User: The target is a YlxR domain-containing protein: MSGRTQARACPERTCVGCRERAAKSDLLRVVAIGDECVSDPRGTLPGRGAYVHPAVVCLDQAVRRRAFPRALRSAGALDTEGLRKTLAAPAEATP
The starting binder is an antibody Fv: VH: QVQLVQSGAEVKKPGASVKVSCKASGYTFRTALVNWVRQAPGQGLEWMGWIIPKFDYTDYAQKVQGRVTMTADTSTSTAYMDLRSLRSDDTAVYYCARDDFQKIPGGLDVWGQGTTVTVSS VL: DIVMTQTPLSLSVTPGQPASISCKSSQSLLDSEDNTNLYWYLQKPGQPPQLLIYEISNRFSGVPDRFSGSGSGTDFTLKISRVEAEDVGIYYCMQVRDGIRTFGQGTKVEIK

Structure prediction before any mutation:
């Protein structure tokens, strides 16, 4: 982490699933669009966000705790299936 | 290959409307943003707004708020930009551009060829 | 809206020499999510714009390593270490905040 030119401003956030603090770069930002949770890794979409480890365990914990409606200030339930599929799918590692 | 192909040039009178189409191919249209950016002759780029086709979710630049409507037809993978109450200073090349916010969020990585709209009396 | 100001507006460069373009924002681009969403585009004559740099300093696929971006806060720079004939065109910076995009006014780069 230290010594990277962009890492100087790498703050922490709390994962809404496991409730642990982690570097923001280790977490996935999520926003609500309509009644669905959508990943928004750079915060380029408008609206309030929540952070979660990009792992199915933490997503499932967040769903069980109903953390997303509370964190995103949504009036109703939010659909997380699209997000779950994204996190469960194999992804090519990037440096 | 990823492409955005736009409708042909338009000539309009002041007070009319224009609807420019942008047909996408080679990627999942529903879940990426389609941005609209215009460029008046000899001028710079001006962002007009975007749509996320899956959600019919839009955001417009303040300067064109109230005169523009952006829509998408996911069955034909086509986005549309409708600009009403045209004025001579709306004369420009209109571009559609993709923002795949899951890969390079915010970046406009694929652009259409542009559609020239001329507003003259 | 955040205003993006580019300098110079026009730049005439001998082939093989460096070029530097400044982009300044009217307010800090470090957003409430601790991100800075700053991009550079090149519009070659008669063509649509093309993405060069995303997130301040990352080169888009296929962009030569003679292009580099840097900066923070309100001050950002695009550098071309050795200008080539194919680099002629108009360069734009763009910012994104809360879904809103704003372009700089453009910098025309010519070969002299």
């Amino acid at each position: 982490m230290s010594g990277r030119t962009q890492a100087r401003a790498c703050p922490e956030r709390t994962c809404v699933g496991c409730r642990e603090r982690a570097a923001k770069s280790d977490l996935l930002r999520v926003v609500a669009i309509g009644d669905e949770c959508v990943s928004d890794p750079r915060g380029t979409l408008p609206g309030r966000g929540a952070y979660v480890h990009p792992a199915v365990v933490c997503l499932d914990q967040a769903v069980r705790r109903r953390a997303f409606p509370r964190a995103l200030r949504s009036a109703g339930a939010l659909d997380t299936e699209g997000l779950r599929k994204t996190l469960a799918a194999p992804a090519e590692a990037t440096p | 290959q990823v492409q955005l192909v736009q409708s042909g040039a338009e000539v309009k009178k002041p007070g009319a409307s224009v609807k420019v189409s942008c047909k996408a191919s080679g990627y999942t249209f529903r879940t990426a943003l389609v941005n609209w950016v215009r460029q008046a002759p000899g001028q710079g780029l001006e962002w007009m707004g975007w749509i996320i086709p899956k959600f019919d979710y839009t955001d417009y630049a303040q300067k064109v708020q109230g005169r523009v409507t952006m829509t998408a037809d996911t069955s034909t993978s086509t986005a549309y930009m409708d600009l009403r109450s045209l004025r001579s200073d709306d004369t420009a090349v209109y571009y559609c551009a993709r923002d795949d916010f899951q890969k390079i969020p915010g970046g406009l990585d694929v652009w259409g060829q542009g559609t020239t709209v001329t507003v003259s009396s | 809206d955040i205003v993006m100001t580019q300098t110079p507006l026009s730049l005439s460069v001998t082939p093989g020499q460096p070029a530097s373009i400044s982009c300044k924002s009217s307010q800090s681009l470090l957003d409430s999510e601790d991100n800075t969403n700053l991009y550079w585009y090149l519009q070659k004559p008669g063509q649509p714009p093309q993405l060069l740099i995303y997130e301040i300093s990352n080169r888009f696929s296929g962009v030569p390593d003679r292009f580099s971006g840097s900066g923070s806060g309100t001050d950002f720079t695009l550098k071309i270490s050795r200008v080539e004939a194919e680099d002629v065109g108009i360069y734009y910076c763009m910012q994104v905040r809360d879904g809103i995009r704003t372009f700089g006014q453009g910098t025309k780069v010519e070969i002299k």
Where do they meet?

Advisor: The site spans several target strands and a loop carrying Arg42, Thr44, Leu45 and Pro46, which both antibody chains contact. The heavy chain also covers target Ile33, Glu36 and Val38, while the light chain faces the basic target residues Arg13, Lys24 and Arg29. Numbering is sequential along each chain. All structures and binding changes are computed, not measured, and reflect how a model rates each variant's interface.

User: Light-chain Glu33, in CDR-L1, forms a salt bridge with target Arg29 and a hydrogen bond with target Tyr51. Is Glu33 to Tyr deleterious to binding?

Advisor: Yes, it is predicted to be severely deleterious. No reliable pose emerges, but a bulky, neutral ring probably cannot replace the carboxylate that pairs with the arginine.

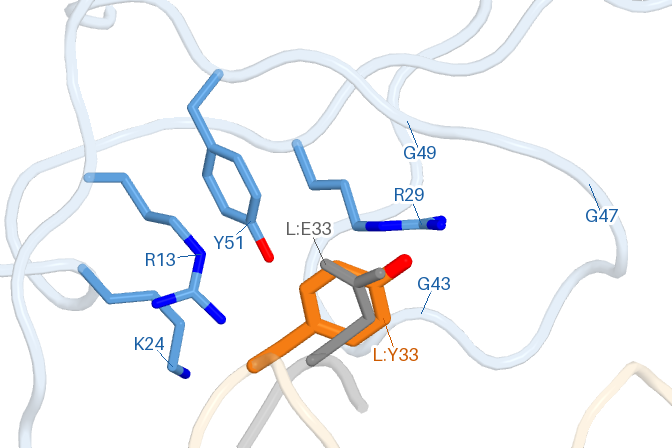
Light-chain Glu33 to Tyr is overlaid on the earlier pose near target Arg29 and Tyr51, with the old side chain gray, the new one orange and target residues blue. These views use one predicted model apiece and draw its polar contacts as dashes; the text counts only contacts that most of the models share.

User: Light-chain Asn35 hydrogen-bonds to target Lys24 and the backbone of target Arg42. Is weaker binding predicted for Asn35 to Arg?

Advisor: Yes, far weaker binding is predicted, so the starting design remains the running best. The model cannot place this variant with confidence. A long, positive side chain is plausibly repelled by these basic neighbours.

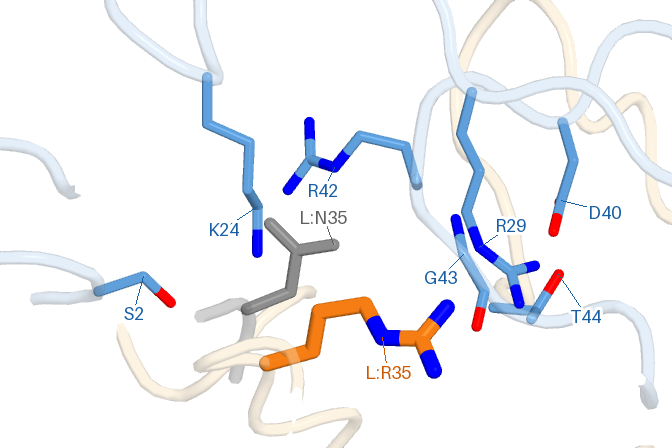
Light-chain Asn35 to Arg is shown with target Lys24, Arg29 and Arg42.

User: Heavy-chain Tyr57, in CDR-H2, rests against target Ile33. Does Tyr57 to Lys push affinity up or down?

Advisor: Up, in the prediction, and this becomes the running best. The lysine only grazes target Ile33, and the pose shifts. Light-chain Glu33 gains a backbone hydrogen bond with target Arg13, while some heavy-chain packing against target Arg42, Leu45 and Pro46 is lost. The benefit may come from this repositioning more than from any lysine contact.

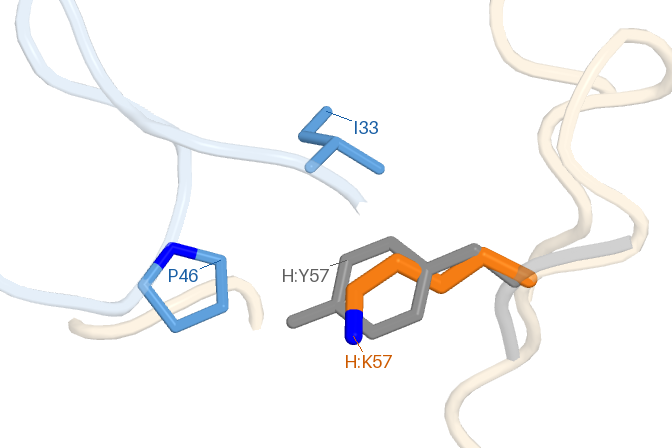
Heavy-chain Tyr57 to Lys is shown with target Ile33 and Pro46.

User: Light-chain Asn37 hydrogen-bonds to the target Arg42 backbone and contacts target Thr44, while light-chain Ser61 brushes target Pro95. State how Asn37 to Tyr with Ser61 to Asn alters the interaction.

Advisor: The predicted interaction is greatly diminished, with no dependable pose. Tyrosine may be too large to sit against the target loop, though the two mutations cannot be judged separately.

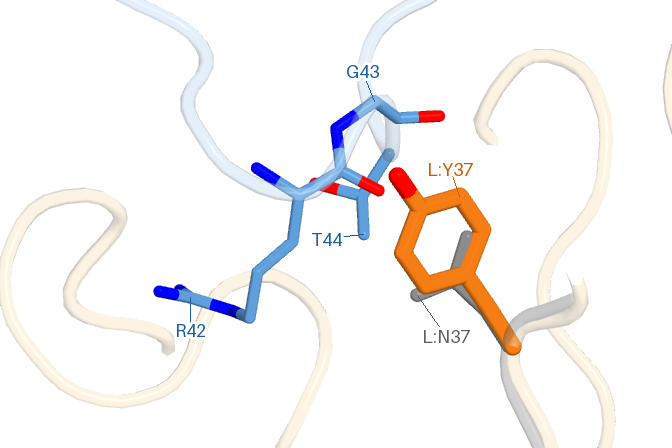
Light-chain Asn37 to Tyr is overlaid on the earlier pose beside target Arg42, Gly43 and Thr44.

User: Heavy-chain Phe101, in CDR-H3, lies against target Val38 and Leu45, and light-chain Asp31 just reaches target Gly43. Is Phe101 to Thr with Asp31 to Gly deleterious?

Advisor: Yes, the pair is predicted to be deleterious. The threonine only skims target Pro41 and Leu45, and the glycine has no stable contact. The pose shifts, restoring some heavy-chain packing but breaking the salt bridge between light-chain Asp34 and target Arg13. Lost hydrophobic bulk or a looser CDR-L1 could be responsible.

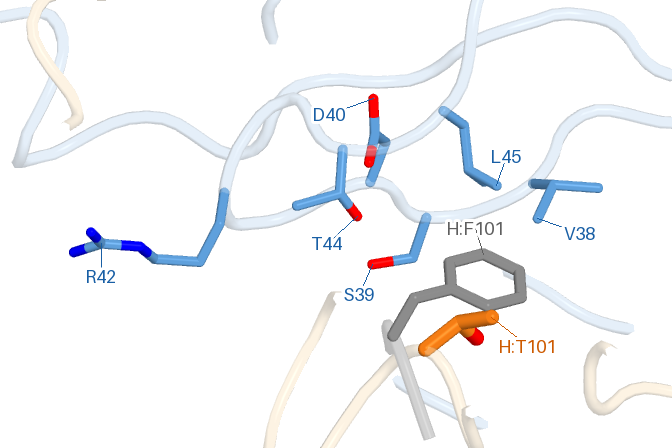
Heavy-chain Phe101 to Thr is shown with target Val38 and Leu45.

User: Would heavy-chain Phe101 to Ile alone, at that same hydrophobic patch, be expected to bind less well than the running best?

Advisor: Yes, weaker binding is predicted. Isoleucine keeps target Leu45 but loses target Val38, although heavy-chain Asp100 gains a backbone hydrogen bond with target Arg42. Hydrophobicity alone seems insufficient without the ring's reach.

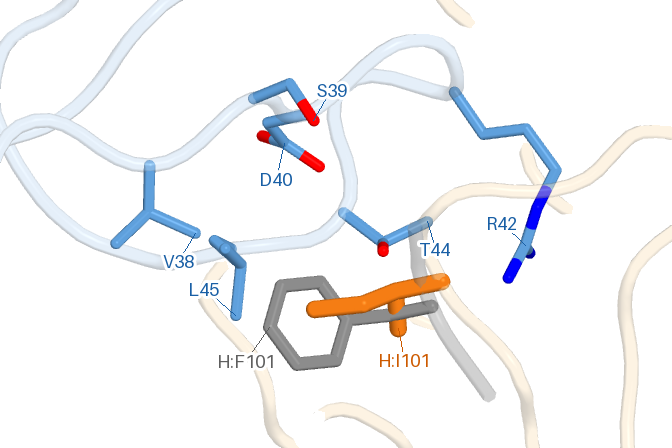
Heavy-chain Phe101 to Ile is shown with target Val38 and Leu45.

User: Light-chain Asp98, in CDR-L3, lightly touches target Thr44 and Pro46. Which way does Asp98 to Met move affinity?

Advisor: Sharply down, by prediction. Methionine settles against target Pro46 and the heavy chain gains packing, but the pose shifts and light-chain Glu33 loses its backbone hydrogen bond with target Arg13. These contacts do not readily explain so large a drop.

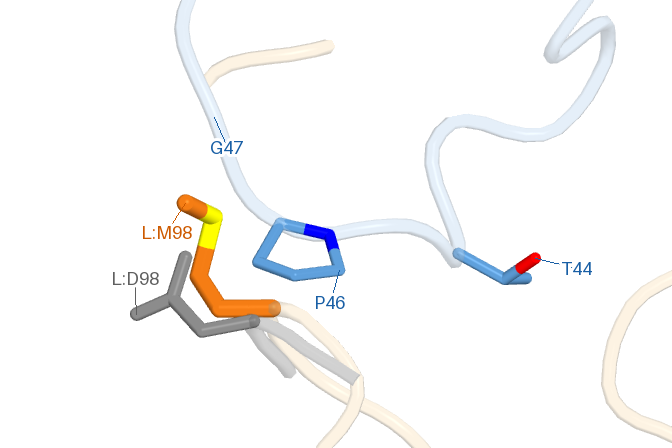
Light-chain Asp98 to Met is shown with target Thr44, Pro46 and Gly47.

User: Heavy-chain Gly106 makes marginal contact with target Arg42. State how Gly106 to Trp alters the interaction.

Advisor: The modelled interaction is greatly diminished, and the pose is uncertain. There is probably no room for an indole here, or CDR-H3 may need glycine's backbone flexibility.

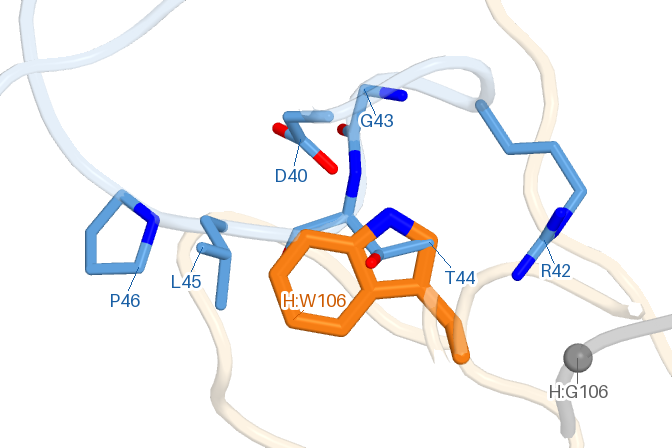
Heavy-chain Gly106 to Trp is overlaid on the earlier pose near target Arg42, Thr44 and Leu45.

User: Heavy-chain Lys54 forms a salt bridge with target Glu36. Is Lys54 to Leu deleterious?

Advisor: Yes, strongly so in the prediction, which yields no trustworthy pose. Leucine cannot pair with a carboxylate, so the result suggests that this salt bridge helps anchor CDR-H2.

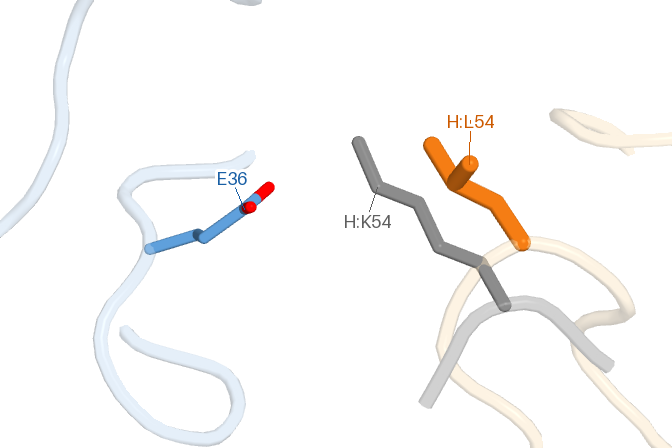
Heavy-chain Lys54 to Leu is shown with target Glu36.

User: Heavy-chain Pro105 makes a backbone hydrogen bond with target Arg42. Is weaker binding predicted for Pro105 to Thr?

Advisor: No, better binding is predicted, and the mutation joins heavy-chain Lys57 in the running best. Threonine itself hardly contacts target Arg42, but heavy-chain Asp100 gains a backbone hydrogen bond to it, and heavy-chain Trp50 meets target Pro46 again. Light-chain Gly99 loses its backbone bond with target Thr44. Removing proline's constraint may let CDR-H3 settle more favourably.

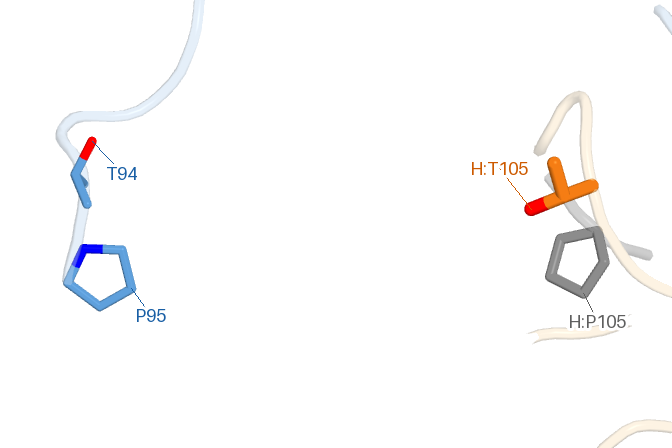
Heavy-chain Pro105 to Thr is shown with target Thr94 and Pro95.

User: Light-chain Leu30 has no lasting contact with the target. Does Leu30 to Val push affinity up or down?

Advisor: Neither direction, it seems from the prediction, so leucine stays. Valine also makes no consistent contact, which probably explains why this conservative swap matters little.

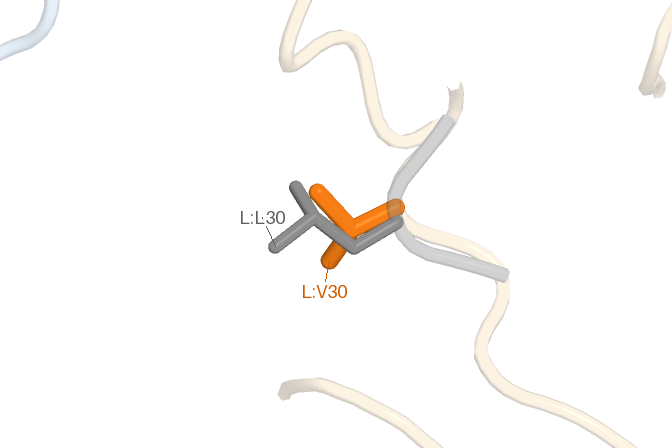
Light-chain Leu30 to Val is shown with no target residue near enough to draw.

User: Heavy-chain Leu33 grazes target Leu45, and heavy-chain Ile104 sits against target Pro41. State how Leu33 to Met with Ile104 to Val alters the interaction.

Advisor: The predicted interaction is enhanced, and both mutations enter the running best. Each new side chain keeps its predecessor's contact, while heavy-chain Lys103 now leans on target Glu92. A subtle adjustment of fit may be the cause, but neither mutation can be credited alone.

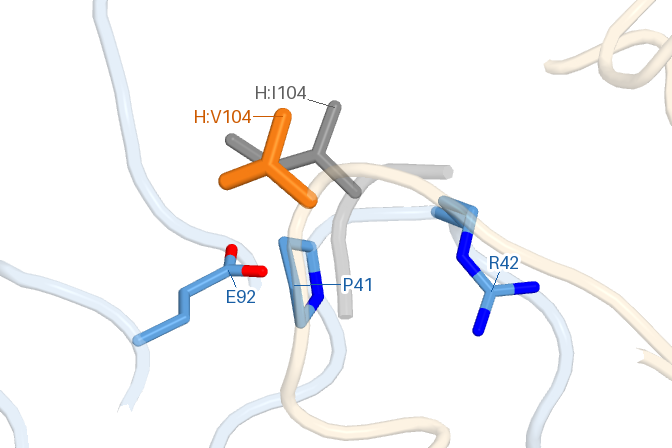
Heavy-chain Ile104 to Val is shown with target Pro41, Arg42 and Glu92.

User: Light-chain Asp34 forms a salt bridge with target Arg13 and contacts target Pro11 and Lys24. Light-chain Gly99 skims target Thr44 and Pro46. Is Asp34 to Leu with Gly99 to His deleterious?

Advisor: Yes, it is computed to be deleterious. Leucine lies against target Ala9 and Pro11, and histidine against target Pro46. However, the bridge to target Arg13 disappears, as does the one between light-chain Glu33 and target Arg29. The new packing apparently cannot make up for the lost charge pairing.

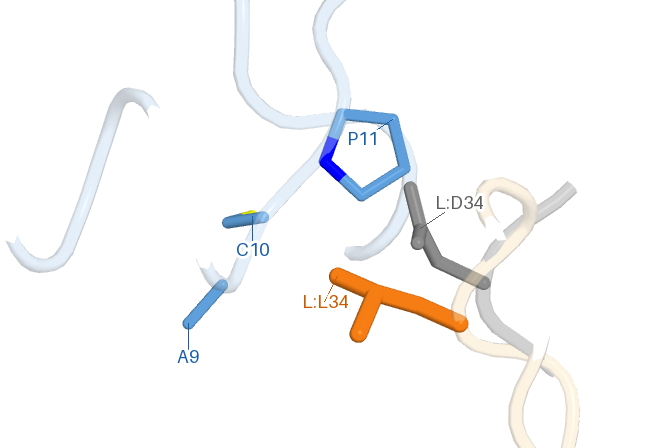
Light-chain Asp34 to Leu is shown near target Ala9, Cys10 and Pro11, with the old binder overlaid on the new pose.

User: Heavy-chain Asp99 forms a salt bridge with target Arg42, and light-chain Asp98 brushes target Pro46. Would Asp99 to Glu with Asp98 to Trp be expected to bind less well than the running best?

Advisor: Yes, much weaker binding is predicted. Glutamate only grazes target Thr44, and tryptophan only grazes target Pro46. Target Arg42 pairs with light-chain Glu55 instead and loses its hydrogen bonds to the backbones of heavy-chain Asp100 and Lys103. The longer acid may spoil this arrangement, though the tryptophan could also contribute.

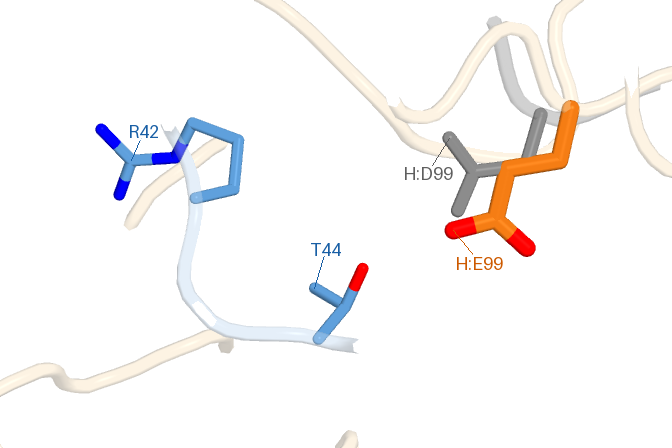
Heavy-chain Asp99 to Glu is shown with target Arg42 and Thr44.

User: Heavy-chain Phe101 still spans target Val38 and Leu45. Does Phe101 to Asn move affinity up or down?

Advisor: Down, according to the model. Asparagine retains target Leu45 only, and heavy-chain Lys103 leaves target Glu92. As with threonine and isoleucine, losing target Val38 is a likely cause.

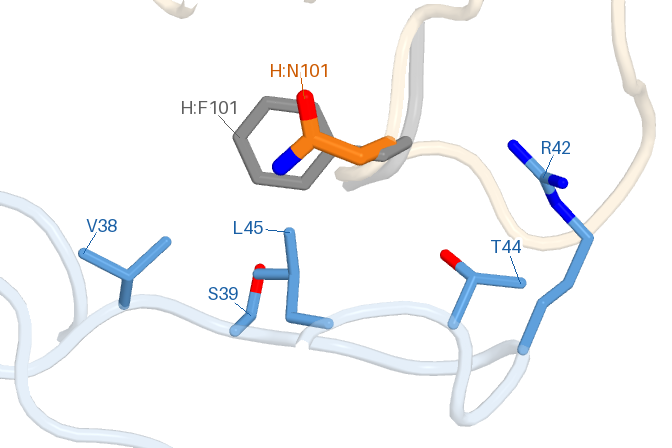
Heavy-chain Phe101 to Asn is shown with target Val38 and Leu45.

User: State how heavy-chain Asp99 to Gln alone, replacing the salt-bridge partner of target Arg42, alters the interaction.

Advisor: The predicted interaction is greatly diminished. Glutamine hydrogen-bonds to target Thr44. Target Arg42 again turns to light-chain Glu55, and it trades the backbones of heavy-chain Asp100 and Lys103 for that of heavy-chain Val104. Heavy-chain Gln102 also leaves target Val38. Together with the glutamate variant, this suggests that both aspartate's charge and its short reach matter.

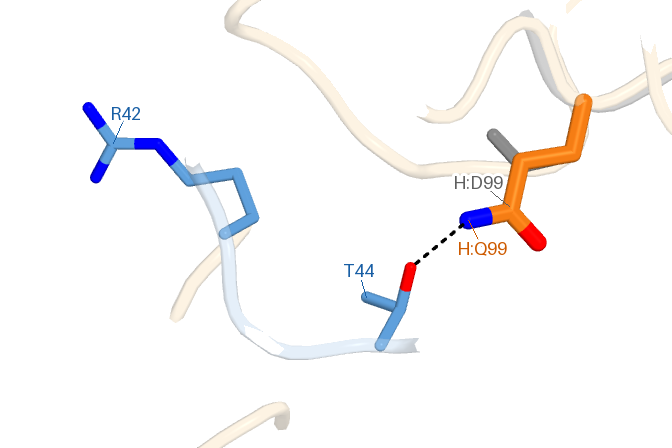
Heavy-chain Asp99 to Gln is shown with target Arg42 and Thr44.

User: Heavy-chain Asp100 and Lys103 make backbone hydrogen bonds with target Arg42, and the lysine also contacts target Glu92. Is Asp100 to Gln with Lys103 to Gln deleterious?

Advisor: No, it is predicted to be neutral, and the running best is unchanged. Contact with target Glu92 goes, but both glutamines keep the hydrogen bonds, probably because those depend on the main chain.

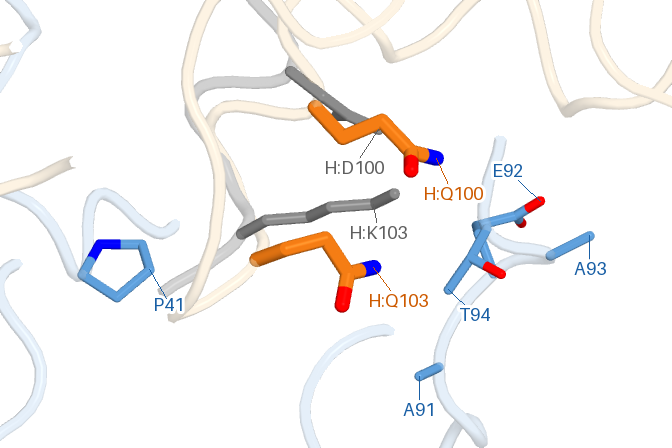
Heavy-chain Asp100 to Gln and Lys103 to Gln are shown with target Pro41 and Glu92.

User: Which design is best overall?

Advisor: It carries heavy-chain Leu33 to Met, Tyr57 to Lys, Ile104 to Val and Pro105 to Thr, with the light chain unchanged. It is predicted to bind far better than the starting design, and its interface is modelled with confidence.

Its sequence is: VH: QVQLVQSGAEVKKPGASVKVSCKASGYTFRTAMVNWVRQAPGQGLEWMGWIIPKFDKTDYAQKVQGRVTMTADTSTSTAYMDLRSLRSDDTAVYYCARDDFQKVTGGLDVWGQGTTVTVSS VL: DIVMTQTPLSLSVTPGQPASISCKSSQSLLDSEDNTNLYWYLQKPGQPPQLLIYEISNRFSGVPDRFSGSGSGTDFTLKISRVEAEDVGIYYCMQVRDGIRTFGQGTKVEIK

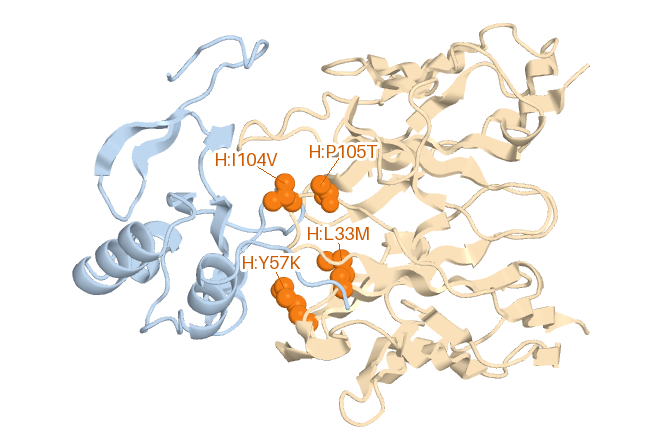
The whole final complex shows the target in pale blue, the binder in pale orange and the side chains that differ from the start as orange spheres.

User: What does this target want from a binder?

Advisor: The predictions favour a precise fit around target Arg42, with a short acid at heavy-chain 99, hydrogen bonds from the CDR-H3 backbone, and compact polar residues nearby at light-chain 35 and 37. They also favour complementary charges on either side: acids at light-chain 33 and 34 for target Arg29 and Arg13, and lysine at heavy-chain 54 for target Glu36.

The hydrophobic patch of target Ile33, Val38 and Leu45 is covered by heavy-chain Phe101, which outperforms each smaller replacement tried, and by heavy-chain Phe55, which is untested. The predicted gains come from positions beside these anchors, namely heavy-chain 57, 105, and 33 with 104.

The predictions argue against breaking the charge pairs, adding positive charge at light-chain 35, or placing bulky hydrophobic residues at heavy-chain 106 or light-chain 98. Extra packing alone is no sign of a better design.